# Side-chain replacements in a minibinder against UPF0235 protein KDB31_10990

The target was UPF0235 protein KDB31_10990 from Acidimicrobiales.

Target sequence: MSEAVWAQQTDRGWVLRIRVQPSAGRSKVVGEHGGALKVRVAAPANEGKANAELVRFLAKTLGVSRGSVELVSGERSRDKAVAVQCDADAIQGLASDLRGR

Starting binder: SPALNAEVGWTIAMAAAKSGGDLREFRRKLRRKIRKLRKKGKVDERFVRRSMRRGRKFVRREARRKAAAAAQ

Predicted starting complex, target first:
């Protein structure tokens, strides 16, 4: 069970360290880099739109409501911290997908 | 430096998420951690202020959620 450096457990779930790449054709998790999870978002660099798409995409990817996902830091930065209310299985599933086969 | 600013943002977010909705606890723990990070190099003070504002907003939202849950 490998350690996901981009995710830290909290009392209510997890805080994720995210590096956002805006203006993609499709939202997707594209890898890990520098202790962050790299995520492309299908929304323009306008921080309001990219932030909203990031929240939507993470909620869908982790199988939780959008209210369970909250941007905590980095509103105007590509380096963001996002709090999510999800179980460890959701985080481990995402980590496994990145490592691929 | 961009890496140090990212670490500051991460540190603030972790403190907010672990505060239990307690704004004094959030501020108290952060003061020392941010001081240590400033010793490592130059931080963008505008970024710090924005991050702290957002962290406080998160903490207040947590407090409201706890109060609502307790009222059920």

All structures and binding changes described here were computed by a model, and none was measured.

## F58R

The first candidate replaced Phe58, in the binder's third helix, which lay against the target's Glu70, Val72 and Ala83. The computed verdict was strongly detrimental. The model could no longer place the binder with confidence, probably because a charged side chain suited the nonpolar Val72 and Ala83 poorly, even with Glu70 nearby.

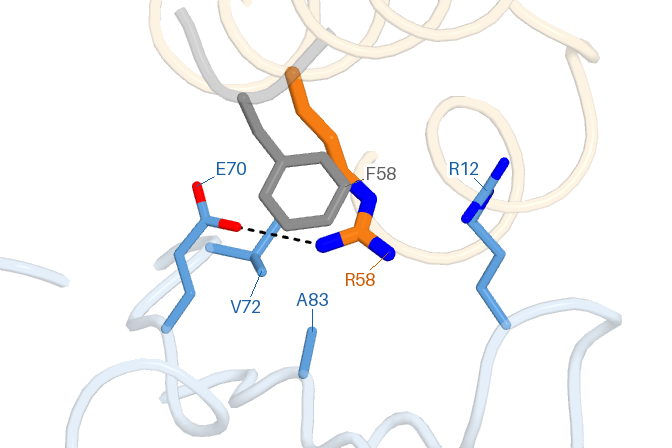
F58R beside target Glu70, Val72 and Ala83, with the old side chain gray, the new one orange and target residues blue. The close-ups each come from a single predicted structure, whose polar contacts are dashed; the discussion ignores those that don't recur across predictions.

## E7W, G9Q and R61H

In the binder's first helix, Glu7 formed a salt bridge with target Arg17, and the Gly9 backbone hydrogen-bonded to Ser73. In its third, Arg61 paired with target Glu70. I'd call this combination a heavy loser for predicted binding. No reliable pose emerged. Losing the charge pairs or crowding the close approach at Gly9 could each have been responsible.

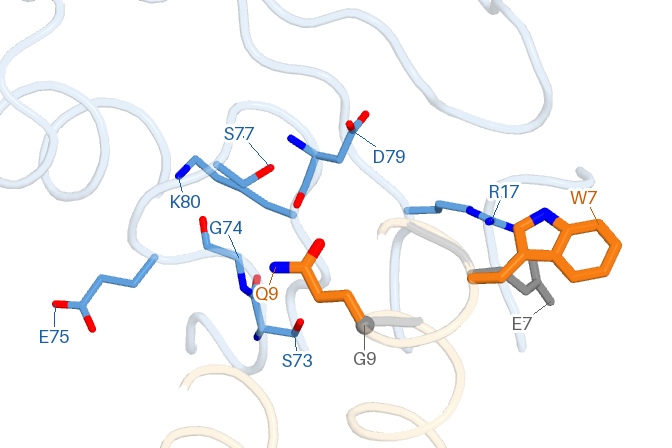
G9Q and E7W, with the variant laid onto the earlier design's pose, near target Arg17, Ser73 and Asp79.

## A6Q

Ala6, early in the binder's first helix, rested on the target's loop-adjacent strand residue Asp79. A6Q was expected to lower affinity. Gln6 kept that contact and added a hydrogen bond to Asp79, so the contacts did not explain the loss. An exposed hydrogen bond may simply not have repaid the cost of ordering a flexible side chain.

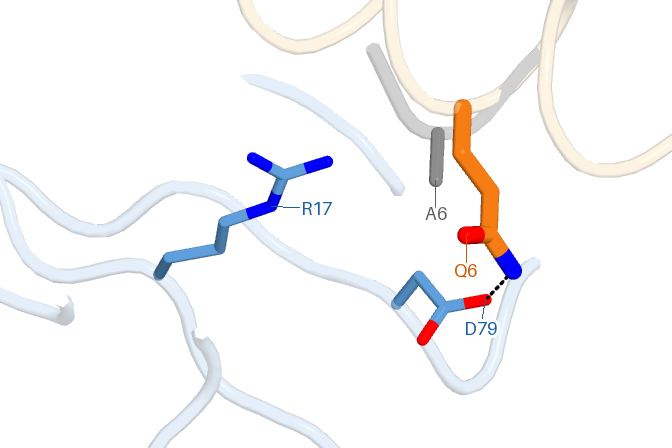
A6Q with target Arg17 and Asp79.

## S51D

Ser51, in the binder's third helix, only grazed target Ser73. In the model, S51D behaved as a greatly improved binder and became the running best. Asp51 settled against Ser73 and hydrogen-bonded to the backbone of target Gly74. A short carboxylate is a good acceptor for a backbone amide, and it probably anchored this loop, outweighing a new approach between binder Glu62 and the like-charged target Glu70.

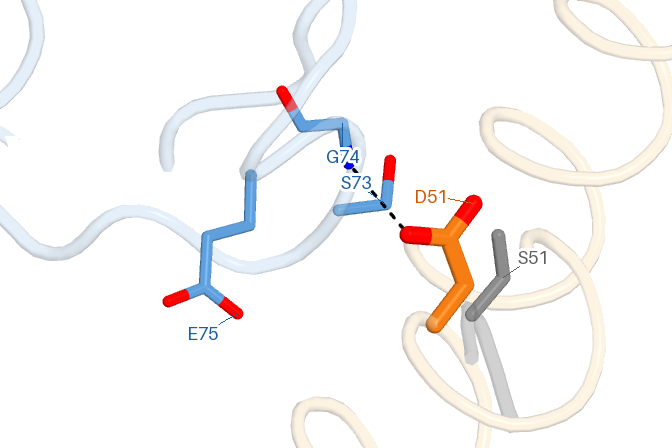
S51D with target Ser73, Gly74 and Glu75.

## M14L, G55A and E62Q

Met14, in the binder's first helix, touched target Gln8 and Val15. In the third, Gly55 brushed target Val72, while Glu62 paired with Arg12 but sat near Glu70. Between this candidate and the running best, the better predicted binder was the candidate, and all three replacements were carried forward.

Leu14 retained only Gln8, Ala55 still brushed Val72, and Gln62 gave up both the salt bridge and the repulsion. Binder Ala17 came to rest on target Val15, while binder Arg54 lost a hydrogen bond to the Leu71 backbone. Alanine may have steadied the helix and glutamine eased the charge conflict, but no replacement could be credited alone.

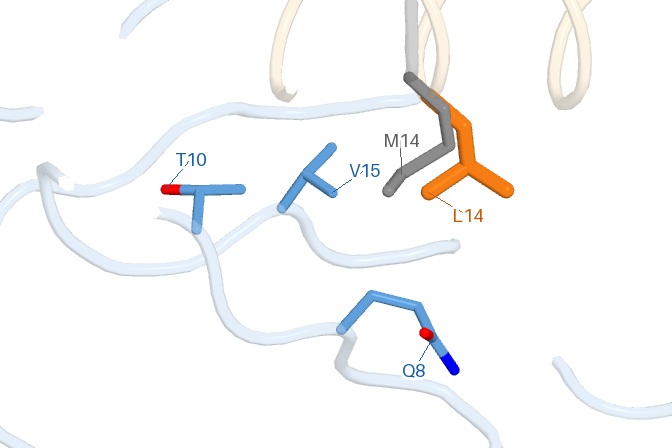
M14L with target Gln8, Thr10 and Val15.

## K36E, V43F and R61K

Binder Lys36, in the second helix, and Val43, in a loop, had no lasting contact with the target, whereas Arg61 paired with target Glu70. According to the structural model, these replacements decreased binding. Lys61 preserved the salt bridge, and the other two positions stayed clear of the target. The contacts offered no explanation, though an effect on the binder's own fold was possible.

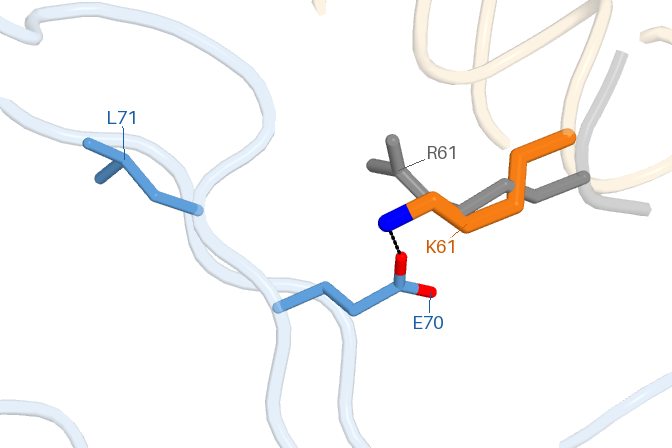
R61K with target Glu70 and Leu71.

## R54Y, F58I and R61L

All three positions lay along the binder's third helix. Arg54 lay across target Leu71 and Val72 and paired with Glu75, Phe58 covered Glu70, Val72 and Ala83, and Arg61 paired with Glu70. The model judged the candidate severely detrimental to binding.

Tyr54 touched Val72, Ser73 and Glu75 without a salt bridge, Ile58 reached only Val72, and Leu61 hardly met Glu70. Binder Asp51 also lost its hold on Ser73 and Gly74. The helix seemed to have surrendered charge pairing and packing together.

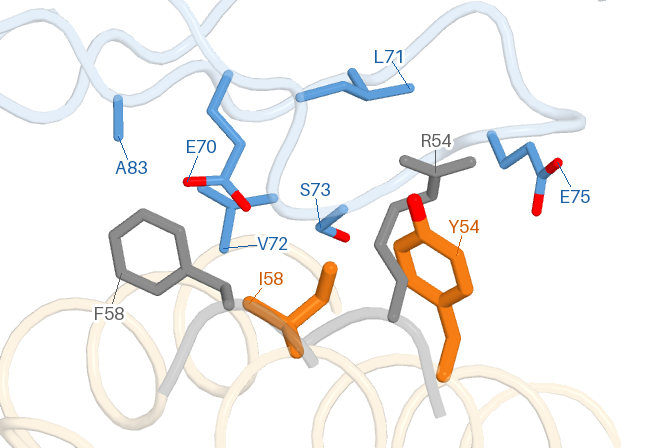
R54Y and F58I with target Glu70, Val72, Glu75 and Ala83.

## R61K

This candidate changed only binder Arg61, the partner of target Glu70. I'd call R61K neutral for predicted binding, and the running best stayed. Lysine maintained the salt bridge, although binder Arg65 drew away from target Arg12. Either positive side chain apparently served, which suggested that the earlier loss with K36E and V43F involved one or both of those replacements.

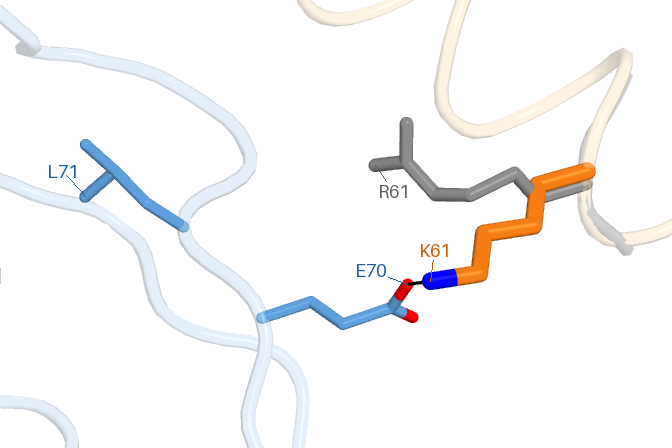
R61K beside target Glu70 and Leu71.

## V43F, R50Q and R61K

Binder Val43 was away from the interface, Arg50 in the third helix leaned on target Arg76 despite their like charges, and Arg61 paired with Glu70. This set was expected to reduce affinity. Lys61 kept its bridge, Gln50 scarcely reached Arg76, and binder Arg65 stopped packing on Arg12. Lost packing at position 50 may have mattered, but Phe43, again off the interface, was also suspect, having featured in an earlier loss.

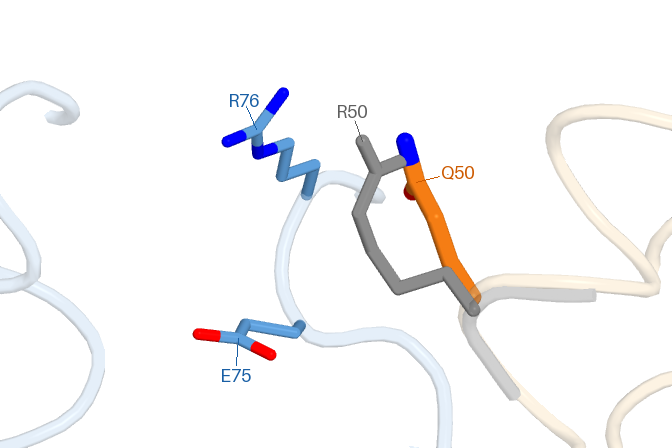
R50Q with target Glu75 and Arg76.

## E7R, A17V and G20F

Binder Glu7 paired with target Arg17, binder Ala17 sat on Val15, and Gly20, in the loop after the first helix, made no steady contact. The candidate behaved as a badly compromised binder in the prediction. Val17 and Phe20 both reached target Arg12, but Arg7 found no partner, and binder Arg65 left Arg12. Reversing the charge opposite target Arg17 was a likely cost, though the added bulk may have contributed.

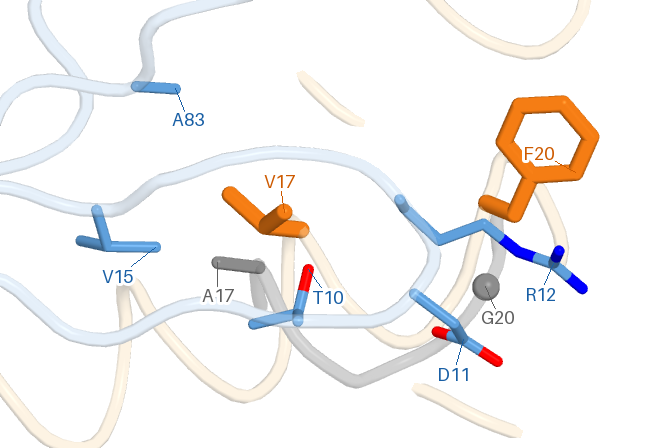
A17V and G20F with target Thr10, Arg12 and Val15.

## A17L, D51A and R61M

Here binder Ala17 touched target Val15, Asp51 held Ser73 and Gly74, and Arg61 bridged to Glu70. Of the two designs, the running best was by far the better predicted binder.

Leu17 spread over target Thr10 and Arg12 through Val15, but Ala51 lost the hydrogen bond and Met61 the salt bridge. Binder Glu7 also parted from target Arg17, and Trp10 from Ala81. The extra packing evidently did not make up for the polar anchors, and it may have displaced the first helix.

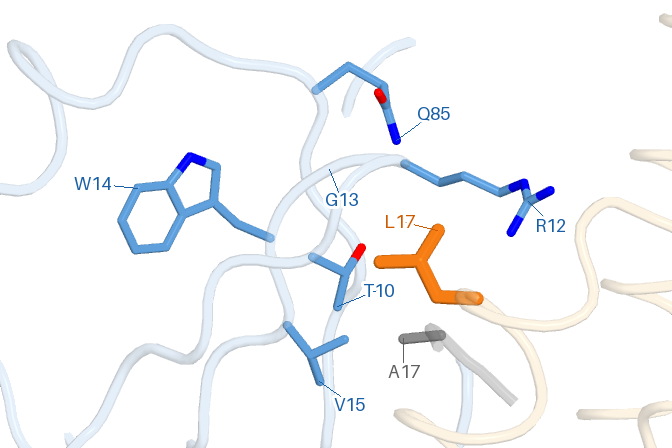
A17L with target Thr10, Arg12, Gly13, Trp14 and Val15.

## W10F, R50Y and R54K

Trp10, in the binder's first helix, covered target Gln8, Val15, Leu16, Arg17 and Ala81. Binder Arg50 touched Arg76, and Arg54 spanned Leu71, Val72 and Glu75. The model indicated that these replacements weakened binding. Phe10 fell short of Leu16 and Ala81, and Lys54 kept the Glu75 bridge without the packing. Tyr50 gained a hydrogen bond to Glu75, apparently too little to offset the reduced coverage.

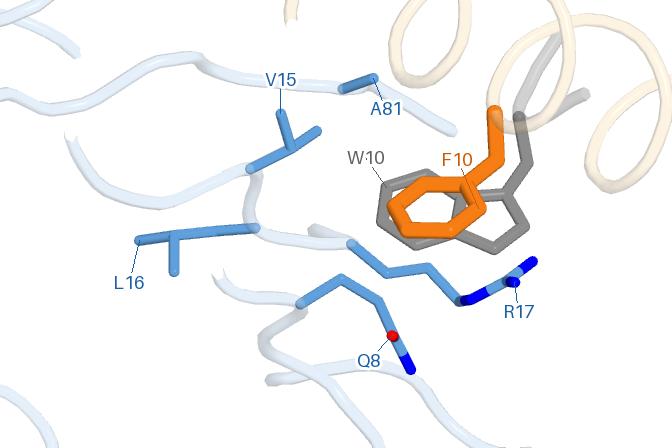
W10F with target Gln8, Val15, Leu16, Arg17 and Ala81.

## A6D, R50S and D51Q

Binder Ala6 rested on target Asp79, Arg50 on Arg76, and Asp51 on Ser73 and Gly74. The computed verdict on this candidate was highly unfavorable. Asp6 faced the like-charged Asp79, Ser50 lost contact, and Gln51 only skimmed the target without the hydrogen bond. Binder Trp10 and Arg54 lost some packing too. Repulsion and a missing anchor probably compounded each other.

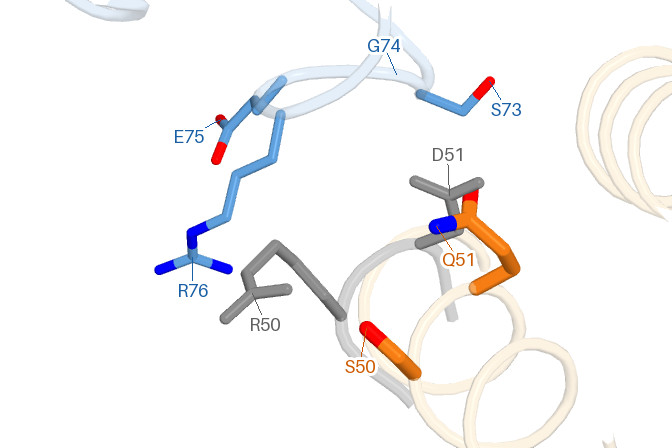
D51Q and R50S with target Ser73, Gly74, Glu75 and Arg76.

## K40R

Lys40, in the binder's second helix, had no regular contact with the target. I'd call K40R a draw for predicted binding, and it was not kept. Arg40 likewise stayed off the interface, and conserving the charge there presumably disturbed little.

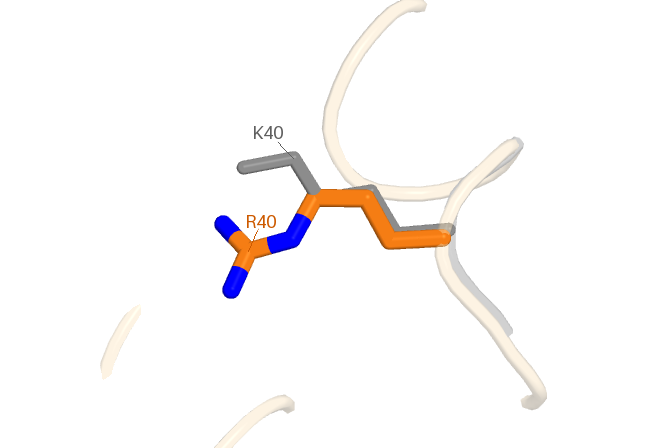
K40R, with no target residue close enough to be drawn.

## G20M, R61Y and R65M

Binder Gly20 was clear of the target. Arg61 and Arg65, in the third helix, both paired with target Glu70, and Arg65 also lay against Arg12. These replacements were expected to lower affinity sharply. Met20 reached target Asp11 and binder Arg54 regained its hydrogen bond to Leu71, but Tyr61 lost contact and Met65 merely grazed Arg12. Leaving Glu70 without either positive partner was the most plausible cause.

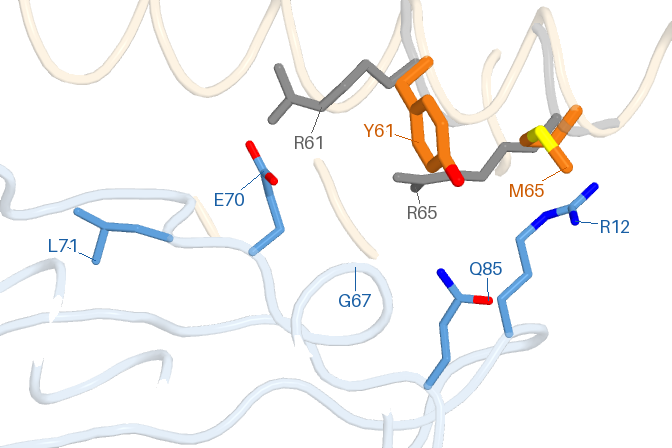
R65M and R61Y with target Arg12 and Glu70.

## L14Y

Leu14, in the binder's first helix, touched target Gln8. L14Y behaved as a poorer binder in the model. Tyr14 kept Gln8 and added Val15, while binder Lys18 reached target Thr10, so the contacts did not account for the decline. The rigid ring may have fitted less comfortably than an aliphatic chain.

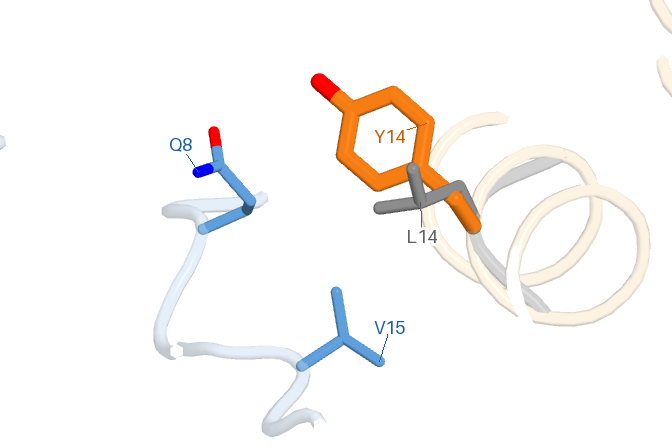
L14Y with target Gln8 and Val15.

## The resulting design

The best design carried M14L, S51D, G55A and E62Q. It was predicted to bind far better than the starting binder, with a confidently modelled interface.

Final sequence: SPALNAEVGWTIALAAAKSGGDLREFRRKLRRKIRKLRKKGKVDERFVRRDMRRARKFVRRQARRKAAAAAQ

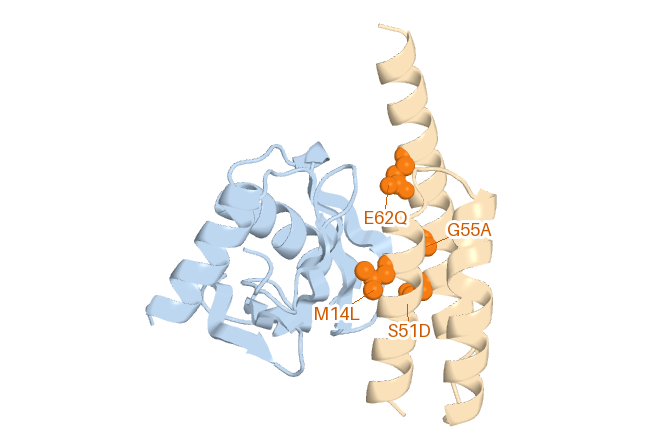
The final complex, with the target pale blue, the binder pale orange and side chains that differ from the start as orange spheres.

## What the predictions favored

The predictions favored a binder whose first and third helices laid aromatic side chains on the target's strands, with Trp10 over Val15, Leu16 and Ala81, and Phe58 over Val72 and Ala83. The clearest single gain came from Asp51, a short acceptor for the backbone of target Gly74.

Around that core they favored complementary charges: Glu7 for target Arg17, Arg54 for Glu75, and arginine or lysine at binder position 61, joined by Arg65, for Glu70. Small residues at binder positions 6, 9 and 17, leucine at 14 and arginine at 50 also remained in the best design, though much of this evidence came from combined replacements.

The changes to avoid on their own evidence were arginine at 58, glutamine at 6 and tyrosine at 14. Every candidate that removed Asp51 or the positive charge at 61 also fared much worse in the model, and new contacts elsewhere never rescued one.